User: The target is bacterial ferrous iron transport protein A: MPEPSDATLGQLRGKQVVVRLRTADPDRTWDLNAELASNDHTWLQLRNPRAGQRTFAVRRDMVVDIEPGKSAAGAVAG

The starting nanobody, numbered sequentially along its chain, is: EVQLVESGGGLVQPGGSLRLSCAASGVTSSVLGVGWFRQAPGKGREFVATHVLSADGYRTNYADSVKGRFTISRDNAGNSVYLQMNSLRAEDTAVYYCLFLIIRSGGLSLLKEYWGQGTQVTVSS

Folding the sequences together gives this model.
Amino acid sequence: MPEPSDATLGQLRGKQVVVRLRTADPDRTWDLNAELASNDHTWLQLRNPRAGQRTFAVRRDMVVDIEPGKSAAGAVAG
Amino acid sequence: EVQLVESGGGLVQPGGSLRLSCAASGVTSSVLGVGWFRQAPGKGREFVATHVLSADGYRTNYADSVKGRFTISRDNAGNSVYLQMNSLRAEDTAVYYCLFLIIRSGGLSLLKEYWGQGTQVTVSS
């Protein structure tokens, strides 16, 4: 699967997303719900308040898919 | 260094039960998810169960082949994860691996997979 395009990431930046990452089982992904805080050519920076206040990085080339997610419960605002 | 140690495997008859445990040490940062994968001889690693941070808390998923028979759980006081396996079948025979998804602390907060060495489960009459 090709990694997500710059255009796709640009449309999703700042929004809640489901990021699907490769696992050891090629037919399964890690489905991470987070805000896409920022990205570059190598990294996505993700944020989930339940994982702490800081962003955490995932490699862009490990992302199988990314799509809009539902808002986190409570105070999530656009 | 994060280290995971699986235990609880063994030989069991069809229809029997086993409880696998996985103890993590060296964890100093957020654990985003835990899970169990398995590998039968001559096959790749297969997803069994995961418990991963979602938008509204943690979400649990099971492979269709184990749904209703296996239960993943995690203790709330430490870094241990369990897999309760009931109604075991011959096709459940495999090496079972636990894993943790952890944000590695340091200069770069990188999400990483950490794996145990595996515990053998053999279901045979």
């Amino acid at each position: 699967m090709p990694e997500p395009s710059d255009a796709t990431l640009g449309q999703l930046r700042g929004k809640q997303v489901v990021v699907r990452l490769r696992t050891a089982d090629p037919d399964r992904t890690w489905d991470l719900n987070a805000e896409l805080a920022s990205n570059d050519h190598t990294w996505l920076q993700l944020r989930n308040p339940r994982a702490g206040q800081r962003t955490f990085a995932v490699r862009r080339d490990m992302v199988v898919d990314i799509e809009p997610g539902k808002s986190a419960a409570g105070a999530v605002a656009g | 260094e994060v280290q995971l140690v699986e235990s609880g495997g063994g030989l069991v008859q069809p229809g029997g039960s086993l409880r696998l445990s996985c103890a993590a040490s060296g964890v100093t940062s957020s654990v985003l998810g835990v899970g169990w994968f398995r590998q039968a001889p001559g096959k790749g690693r297969e997803f069994v169960a995961t418990h991963v941070l979602s938008a509204d808390g943690y979400r649990t998923n099971y492979a269709d082949s184990v749904k209703g028979r296996f239960t993943i759980s995690r203790d709330n006081a430490g870094n241990s994860v369990y897999l309760q396996m009931n109604s075991l079948r011959a096709e459940d025979t495999a090496v079972y691996y636990c894993l943790f998804l952890i944000i590695r602390s340091g200069g770069l907060s990188l999400l990483k997979e950490y794996w145990g060495q595996g515990t053998q489960v053999t279901v045979s009459s």

Reply: Every structure and binding outcome here is a prediction drawn from a modeled interface, not a measurement.

User: The first trial combines L53I and D56E in CDR2 with S109I in CDR3. Binder Leu53 rests against target Asn48, Arg50 and Ala51, Asp56 grazes Arg50, and Ser109 touches Phe56 and pairs backbones with Ala57. What happens?

Reply: The combination is predicted to diminish binding. Ile53 retains only target Arg50, Glu56 has no steady partner, and Ile109 keeps the serine's contacts. Binder Ser54 also loses its hydrogen bond to target Asn48, so a looser CDR2 may be responsible.

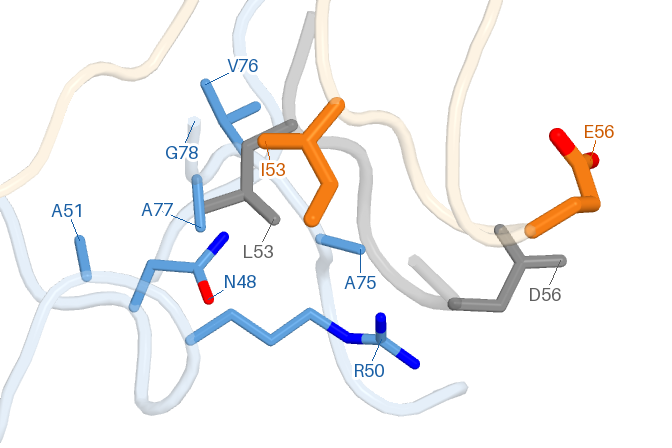
L53I and D56E near target Asn48, Arg50 and Ala51, with old side chains gray, new ones orange and target residues blue. Throughout, dashed lines are the polar contacts of just the one model drawn; the discussion ignores those that don't recur across predictions.

User: What about A55V, R59Y and I103P? Binder Ala55 brushes target Asn33 and Lys70 through Ala72, Arg59 has no steady contact, and Ile103 leans on Phe56.

Reply: The calculation strongly disfavors them and finds no reliable pose. Proline might distort CDR3, but the mutations cannot be judged separately.

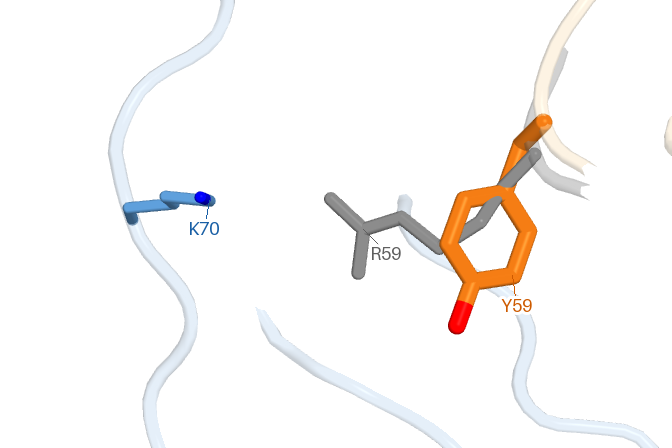
R59Y near target Lys70, overlaid on the template's pose.

User: Next are S54G, I103Y and S109E. Binder Ser54 touches target Asn33 and bonds through its backbone to Asn48, while Ile103 and Ser109 both meet Phe56.

Reply: These are predicted to be highly deleterious. No convincing complex emerges, so contacts cannot identify the cause.

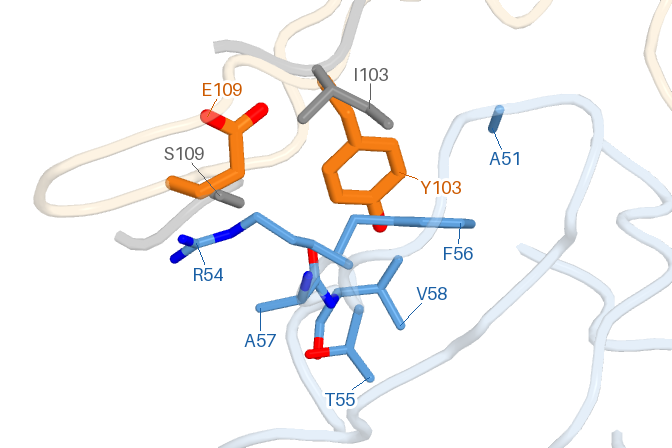
I103Y and S109E near target Arg54, Phe56 and Ala57, overlaid on the template's pose.

User: Binder Glu113, in CDR3, hydrogen-bonds to target Trp30. How does E113Q fare?

Reply: It is disfavored by the calculation. Gln113 keeps that bond, packs against Trp30 and reaches the backbone of target Arg22, while binder Ser54 loses its bond to Asn48. That distant loss or the missing charge may matter, but the contacts give no clear explanation.

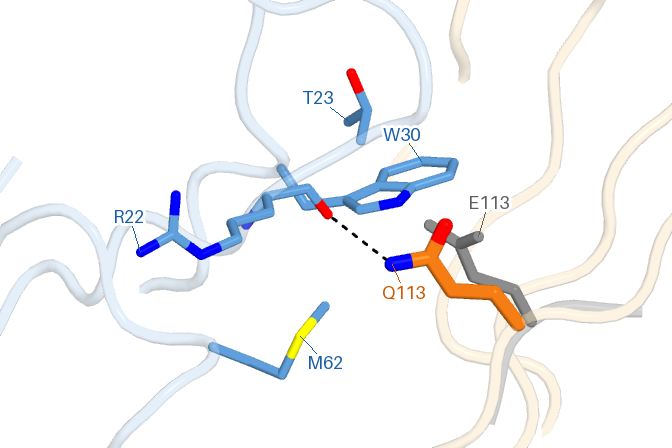
E113Q beside target Arg22 and Trp30.

User: And S54N alone, replacing the serine that meets target Asn33 and Asn48?

Reply: It is predicted to boost binding, and this variant becomes the template. Asn54 hydrogen-bonds to the backbone of target Asp31 and Asn33 and packs against the target's Leu32 and Asn33. Binder Leu53 now bonds to Asn48, and Ala55 pairs backbones with Asn33. An amide can both donate and accept hydrogen bonds, which probably suits this strand's exposed backbone.

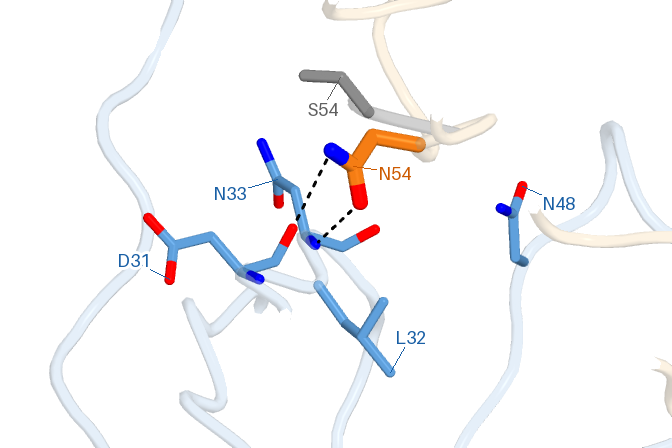
S54N with target Asp31, Leu32, Asn33 and Asn48.

User: Consider L53F, L101I and L110D. Binder Leu53 contacts target Asn48, Arg50 and Ala51, Leu101 lies on Trp30, and Leu110 on Trp43 and Ala57.

Reply: Together they are predicted to diminish binding sharply, leaving no dependable pose. A charge against target Trp43 could be costly, though either other mutation might contribute.

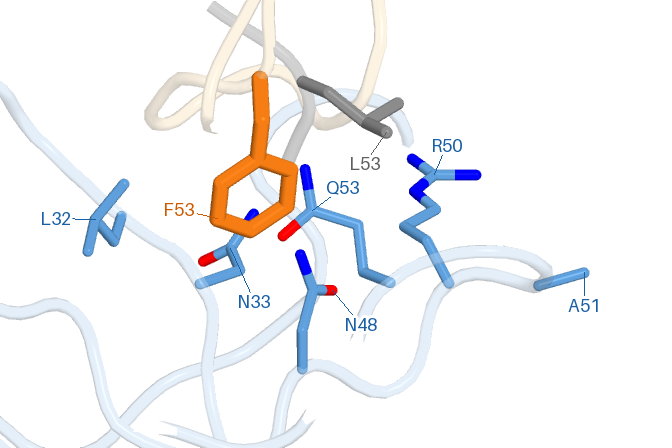
L53F near target Asn48, Arg50 and Ala51.

User: Binder Gly107 in CDR3 only skims target Arg54. What does G107K do?

Reply: It is predicted to be neutral, so the template stays. The lysine also only skims Arg54 and presumably faces solvent.

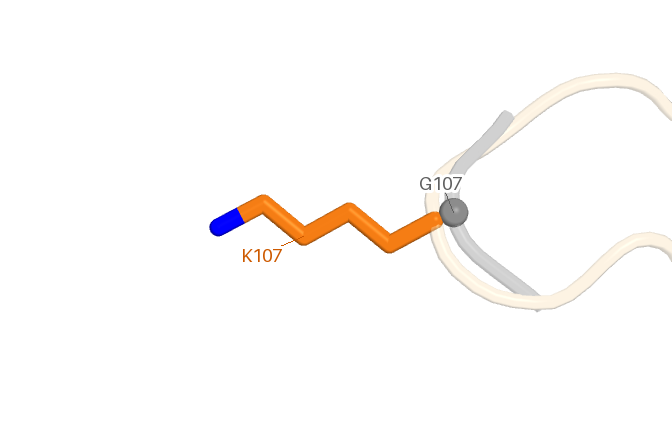
G107K, with no target residue close enough to draw.

User: How about V52I, N54S and E113L? Binder Val52 and Glu113 contact target Trp30, and Asn54 holds the strand from Asp31 to Asn33.

Reply: The calculation heavily disfavors this set, and no pose is trustworthy. It undoes the favored asparagine and removes the side chain that hydrogen-bonds to Trp30, both plausible costs.

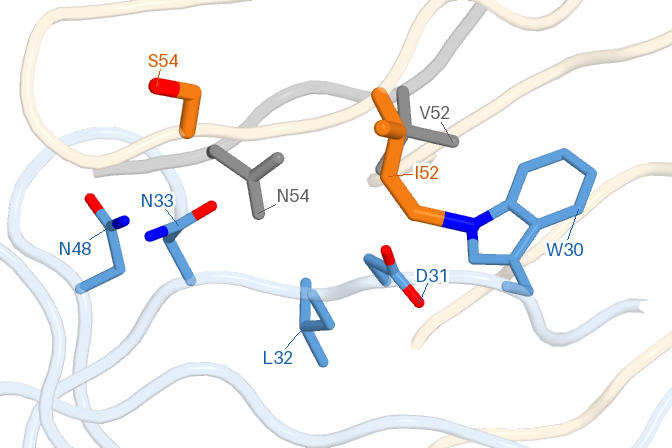
N54S and V52I near target Trp30, Asp31 and Asn33.

User: In the template, binder Ser109 pairs backbones with target Ala57. What comes of S109D?

Reply: This mutation is predicted to be beneficial and joins the template. Asp109 preserves the pairing, touches target Phe56 and forms a salt bridge with Arg54, the likely source of the gain. Glutamate here appeared only alongside other mutations, so whether any acid would serve is unknown.

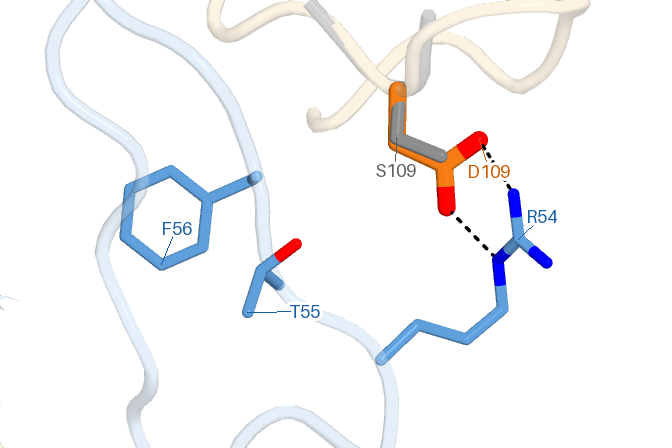
S109D beside target Arg54, Thr55 and Phe56.

User: Now take N54G, I103V and L110V. Binder Asn54 bonds to target Asp31 and Asn33, Ile103 touches Phe56, and Leu110 touches Trp43.

Reply: The trio is predicted to be deleterious. Both valines keep their aromatic partners, but Gly54 hardly reaches the target, and binder Leu53 loses its bond to Asn48. Removing the amide is the likeliest cause.

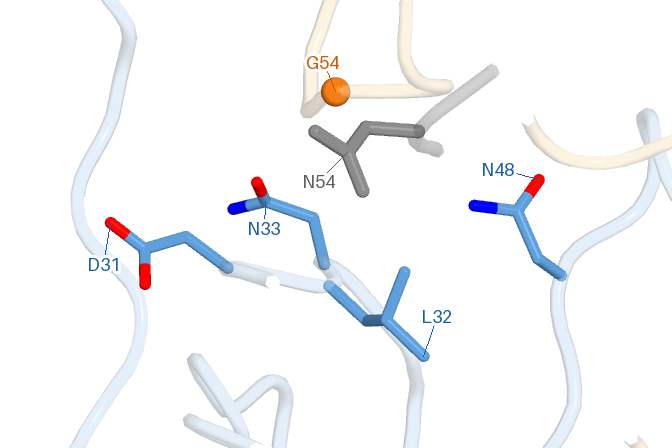
N54G near target Asp31, Leu32, Asn33 and Asn48.

User: Binder Leu108 in CDR3 sits against target Trp43. Does L108I matter?

Reply: Predicted binding is essentially unchanged, and the mutation is not kept. Isoleucine makes the same contact, suggesting that either hydrophobic shape fits.

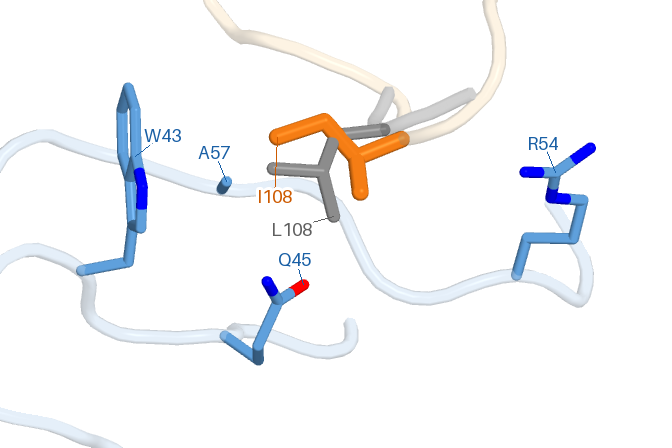
L108I near target Trp43, Gln45 and Ala57.

User: What of L101V, L110P and L111K? Binder Leu101 meets target Trp30 and Leu110 meets Trp43, while Leu111 covers Phe56 and Val58 and pairs backbones with Ala57.

Reply: They are predicted to diminish binding greatly, with no credible pose. Proline could disturb the backbone pairing, and lysine would put charge on a hydrophobic patch, but neither is tested alone.

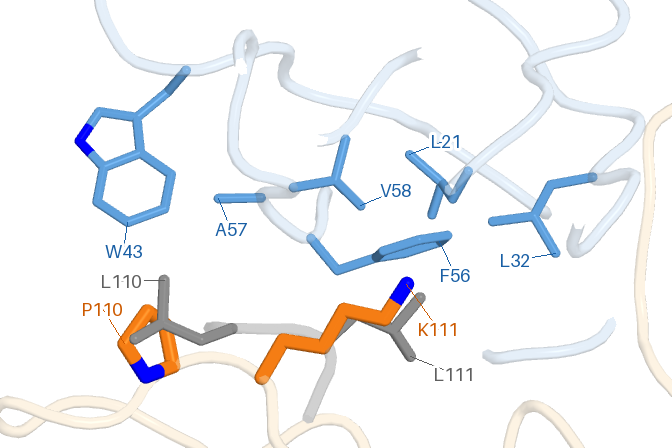
L111K and L110P near target Trp43, Phe56 and Val58, overlaid on the template's pose.

User: And L101F by itself, where the binder's leucine packs against target Trp30?

Reply: The calculation disfavors it. Phe101 still touches Trp30, so the contacts do not explain the result; the larger ring may simply fit less well.

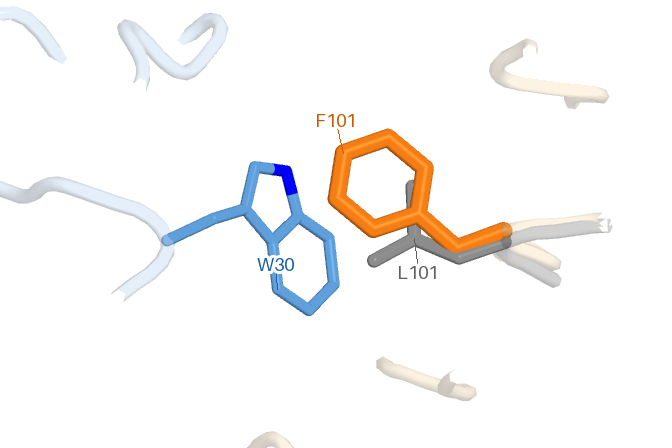
L101F beside target Trp30.

User: Another trial makes S30D in CDR1, with T50S and G57H in CDR2. Binder Ser30 hydrogen-bonds to the backbone of target Ala51, Thr50 touches Trp30, and Gly57 grazes Arg50.

Reply: This set is predicted to be deleterious. Asp30 loses the bond, Ser50 keeps target Trp30, and His57 finds no steady partner. Binder Leu53 and Ala55 also lose their backbone bonds to target Asn48 and Arg50, so CDR2 may be less well seated.

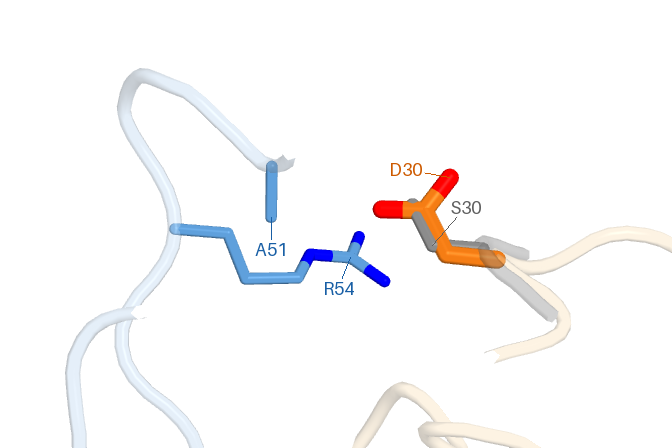
S30D near target Ala51 and Arg54.

User: What about L99V, S105R and L108I, all in CDR3? Binder Leu99 rests on target Trp30, Ser105 has no steady contact, and Leu108 touches Trp43.

Reply: The calculation favors them, and all three enter the template. Val99 stays on Trp30, Ile108 only brushes target Gln45 and Ala57, and Arg105 approaches the like-charged Arg54. These contacts do not account for the gain. L108I alone was neutral, which points tentatively to the other mutations or the combination.

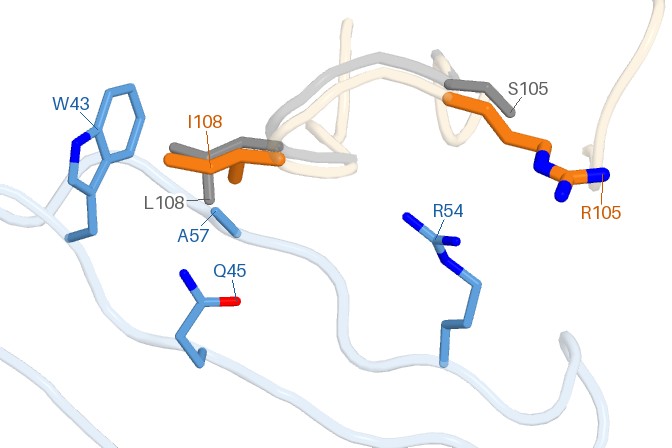
L108I and S105R near target Trp43, Gln45, Arg54 and Ala57.

User: Next come A55L, R59W and L110V. Binder Ala55 bonds through its backbone to target Asn33 and Arg50, Arg59 lacks a steady partner, and Leu110 touches Trp43 and Ala57.

Reply: They are predicted to boost binding and are carried forward. Leu55 gives up the Asn33 bond but packs against target Gln16, Asn33, Ala34 and Asn48. Trp59 covers target Val18, Asp31 and Asn33, and Val110 retains Trp43. The broader CDR2 surface probably helps, though no single mutation can be credited.

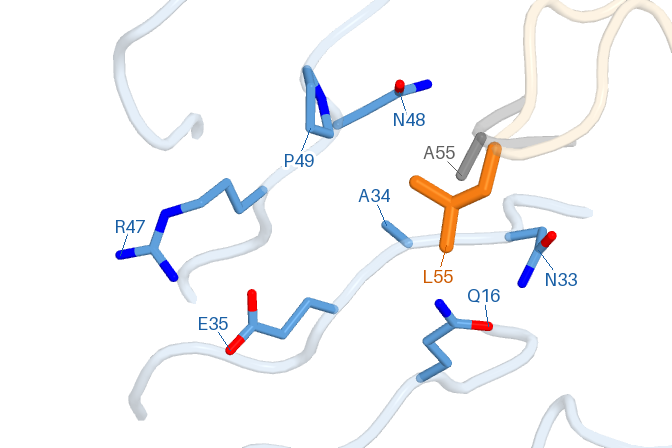
A55L among target Gln16, Asn33, Ala34 and Asn48.

User: How do L55E, L101G and L111P fare? Binder Leu55 has those new contacts, Leu101 lies on target Trp30, and Leu111 holds Phe56, Ala57 and Val58.

Reply: They are predicted to be severely deleterious, and no pose is reliable. Glycine removes the side chain facing Trp30, and proline lacks the amide hydrogen used in backbone pairing; either could contribute.

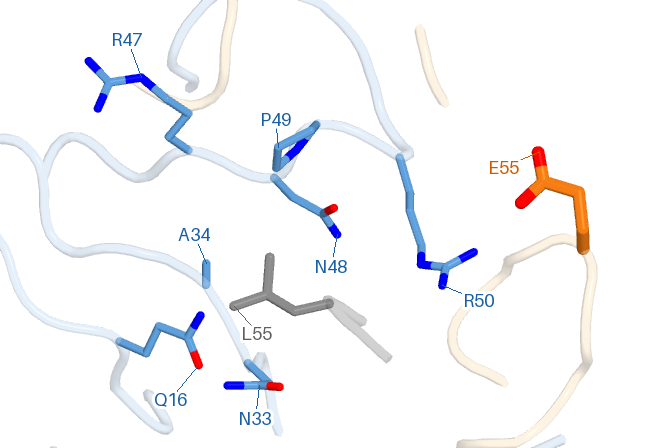
L55E near target Gln16, Asn33 and Asn48, overlaid on the template's pose.

User: And L55N alone, replacing the leucine against target Gln16, Asn33, Ala34 and Asn48?

Reply: It is predicted to be neutral, leaving the template as it is. Asn55 hydrogen-bonds to target Gln16 and Asn33, and binder Asp56 gains a bond to Asn33. Polar bonds apparently make up for the lost packing.

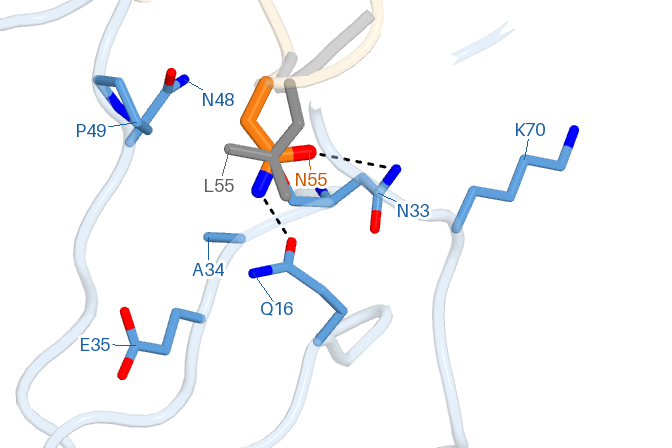
L55N near target Gln16, Asn33 and Asn48.

User: Binder Ser30 touches target Ala51 and bonds to its backbone. What does S30F do?

Reply: The calculation shows no real preference, so serine stays. Phe30 loses the bond but still packs against Ala51, suggesting that this bond is replaceable.

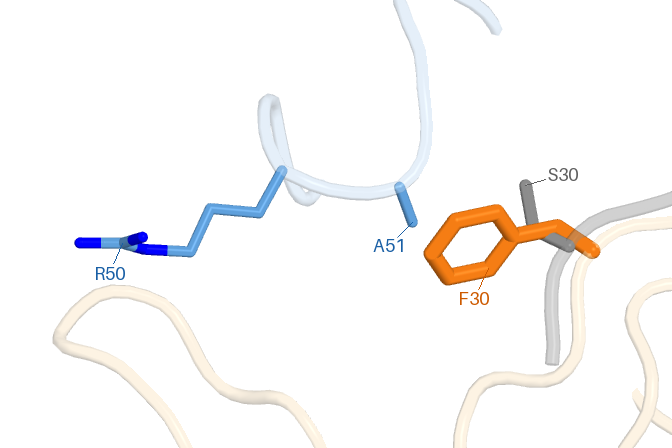
S30F beside target Arg50 and Ala51.

User: Which design is best overall, and what does this target want?

Reply: The best carries S54N, A55L, R59W, L99V, S105R, L108I, S109D and L110V. It has a confidently modeled interface and is predicted to bind far better than the start: EVQLVESGGGLVQPGGSLRLSCAASGVTSSVLGVGWFRQAPGKGREFVATHVLNLDGYWTNYADSVKGRFTISRDNAGNSVYLQMNSLRAEDTAVYYCVFLIIRRGGIDVLKEYWGQGTQVTVSS

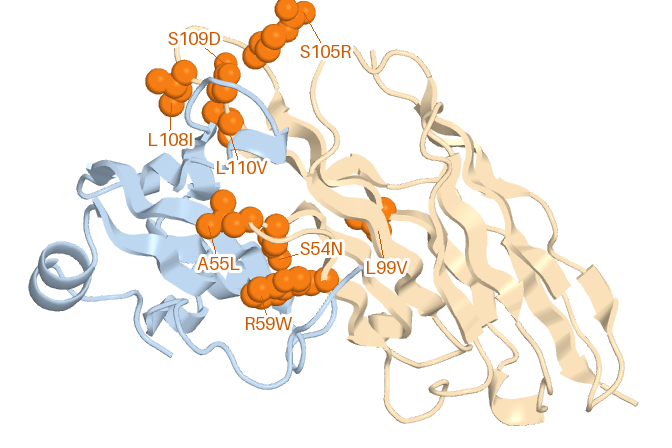
The final complex, with the target pale blue, the binder pale orange and side chains changed from the start as orange spheres.

The predictions favor compact side chains around target Trp30: binder Thr50, Val52, Val99 and Leu101, with Glu113 supplying a hydrogen bond. Along the target strand from Asp31 to Asn33, they favor asparagine at binder position 54 and accept leucine or asparagine at 55, with tryptophan at 59 as part of a favored combination.

In CDR3, they favor Asp109 opposite target Arg54, intact backbone pairing with Ala57, and aliphatic residues at 103, 108, 110 and 111 against target Trp43, Phe56 and Val58. Binder framework residues Phe37, Arg45, Phe47 and Trp115, never varied here, cover the target loop from Thr23 to Arg28.

Binder positions 30 and 107 show some tolerance. The calculation argues against phenylalanine at 101, glutamine at 113 and losing the amide at 54. Prolines or charges in place of CDR3's hydrophobic contacts also look risky, although that evidence comes only from combined mutations.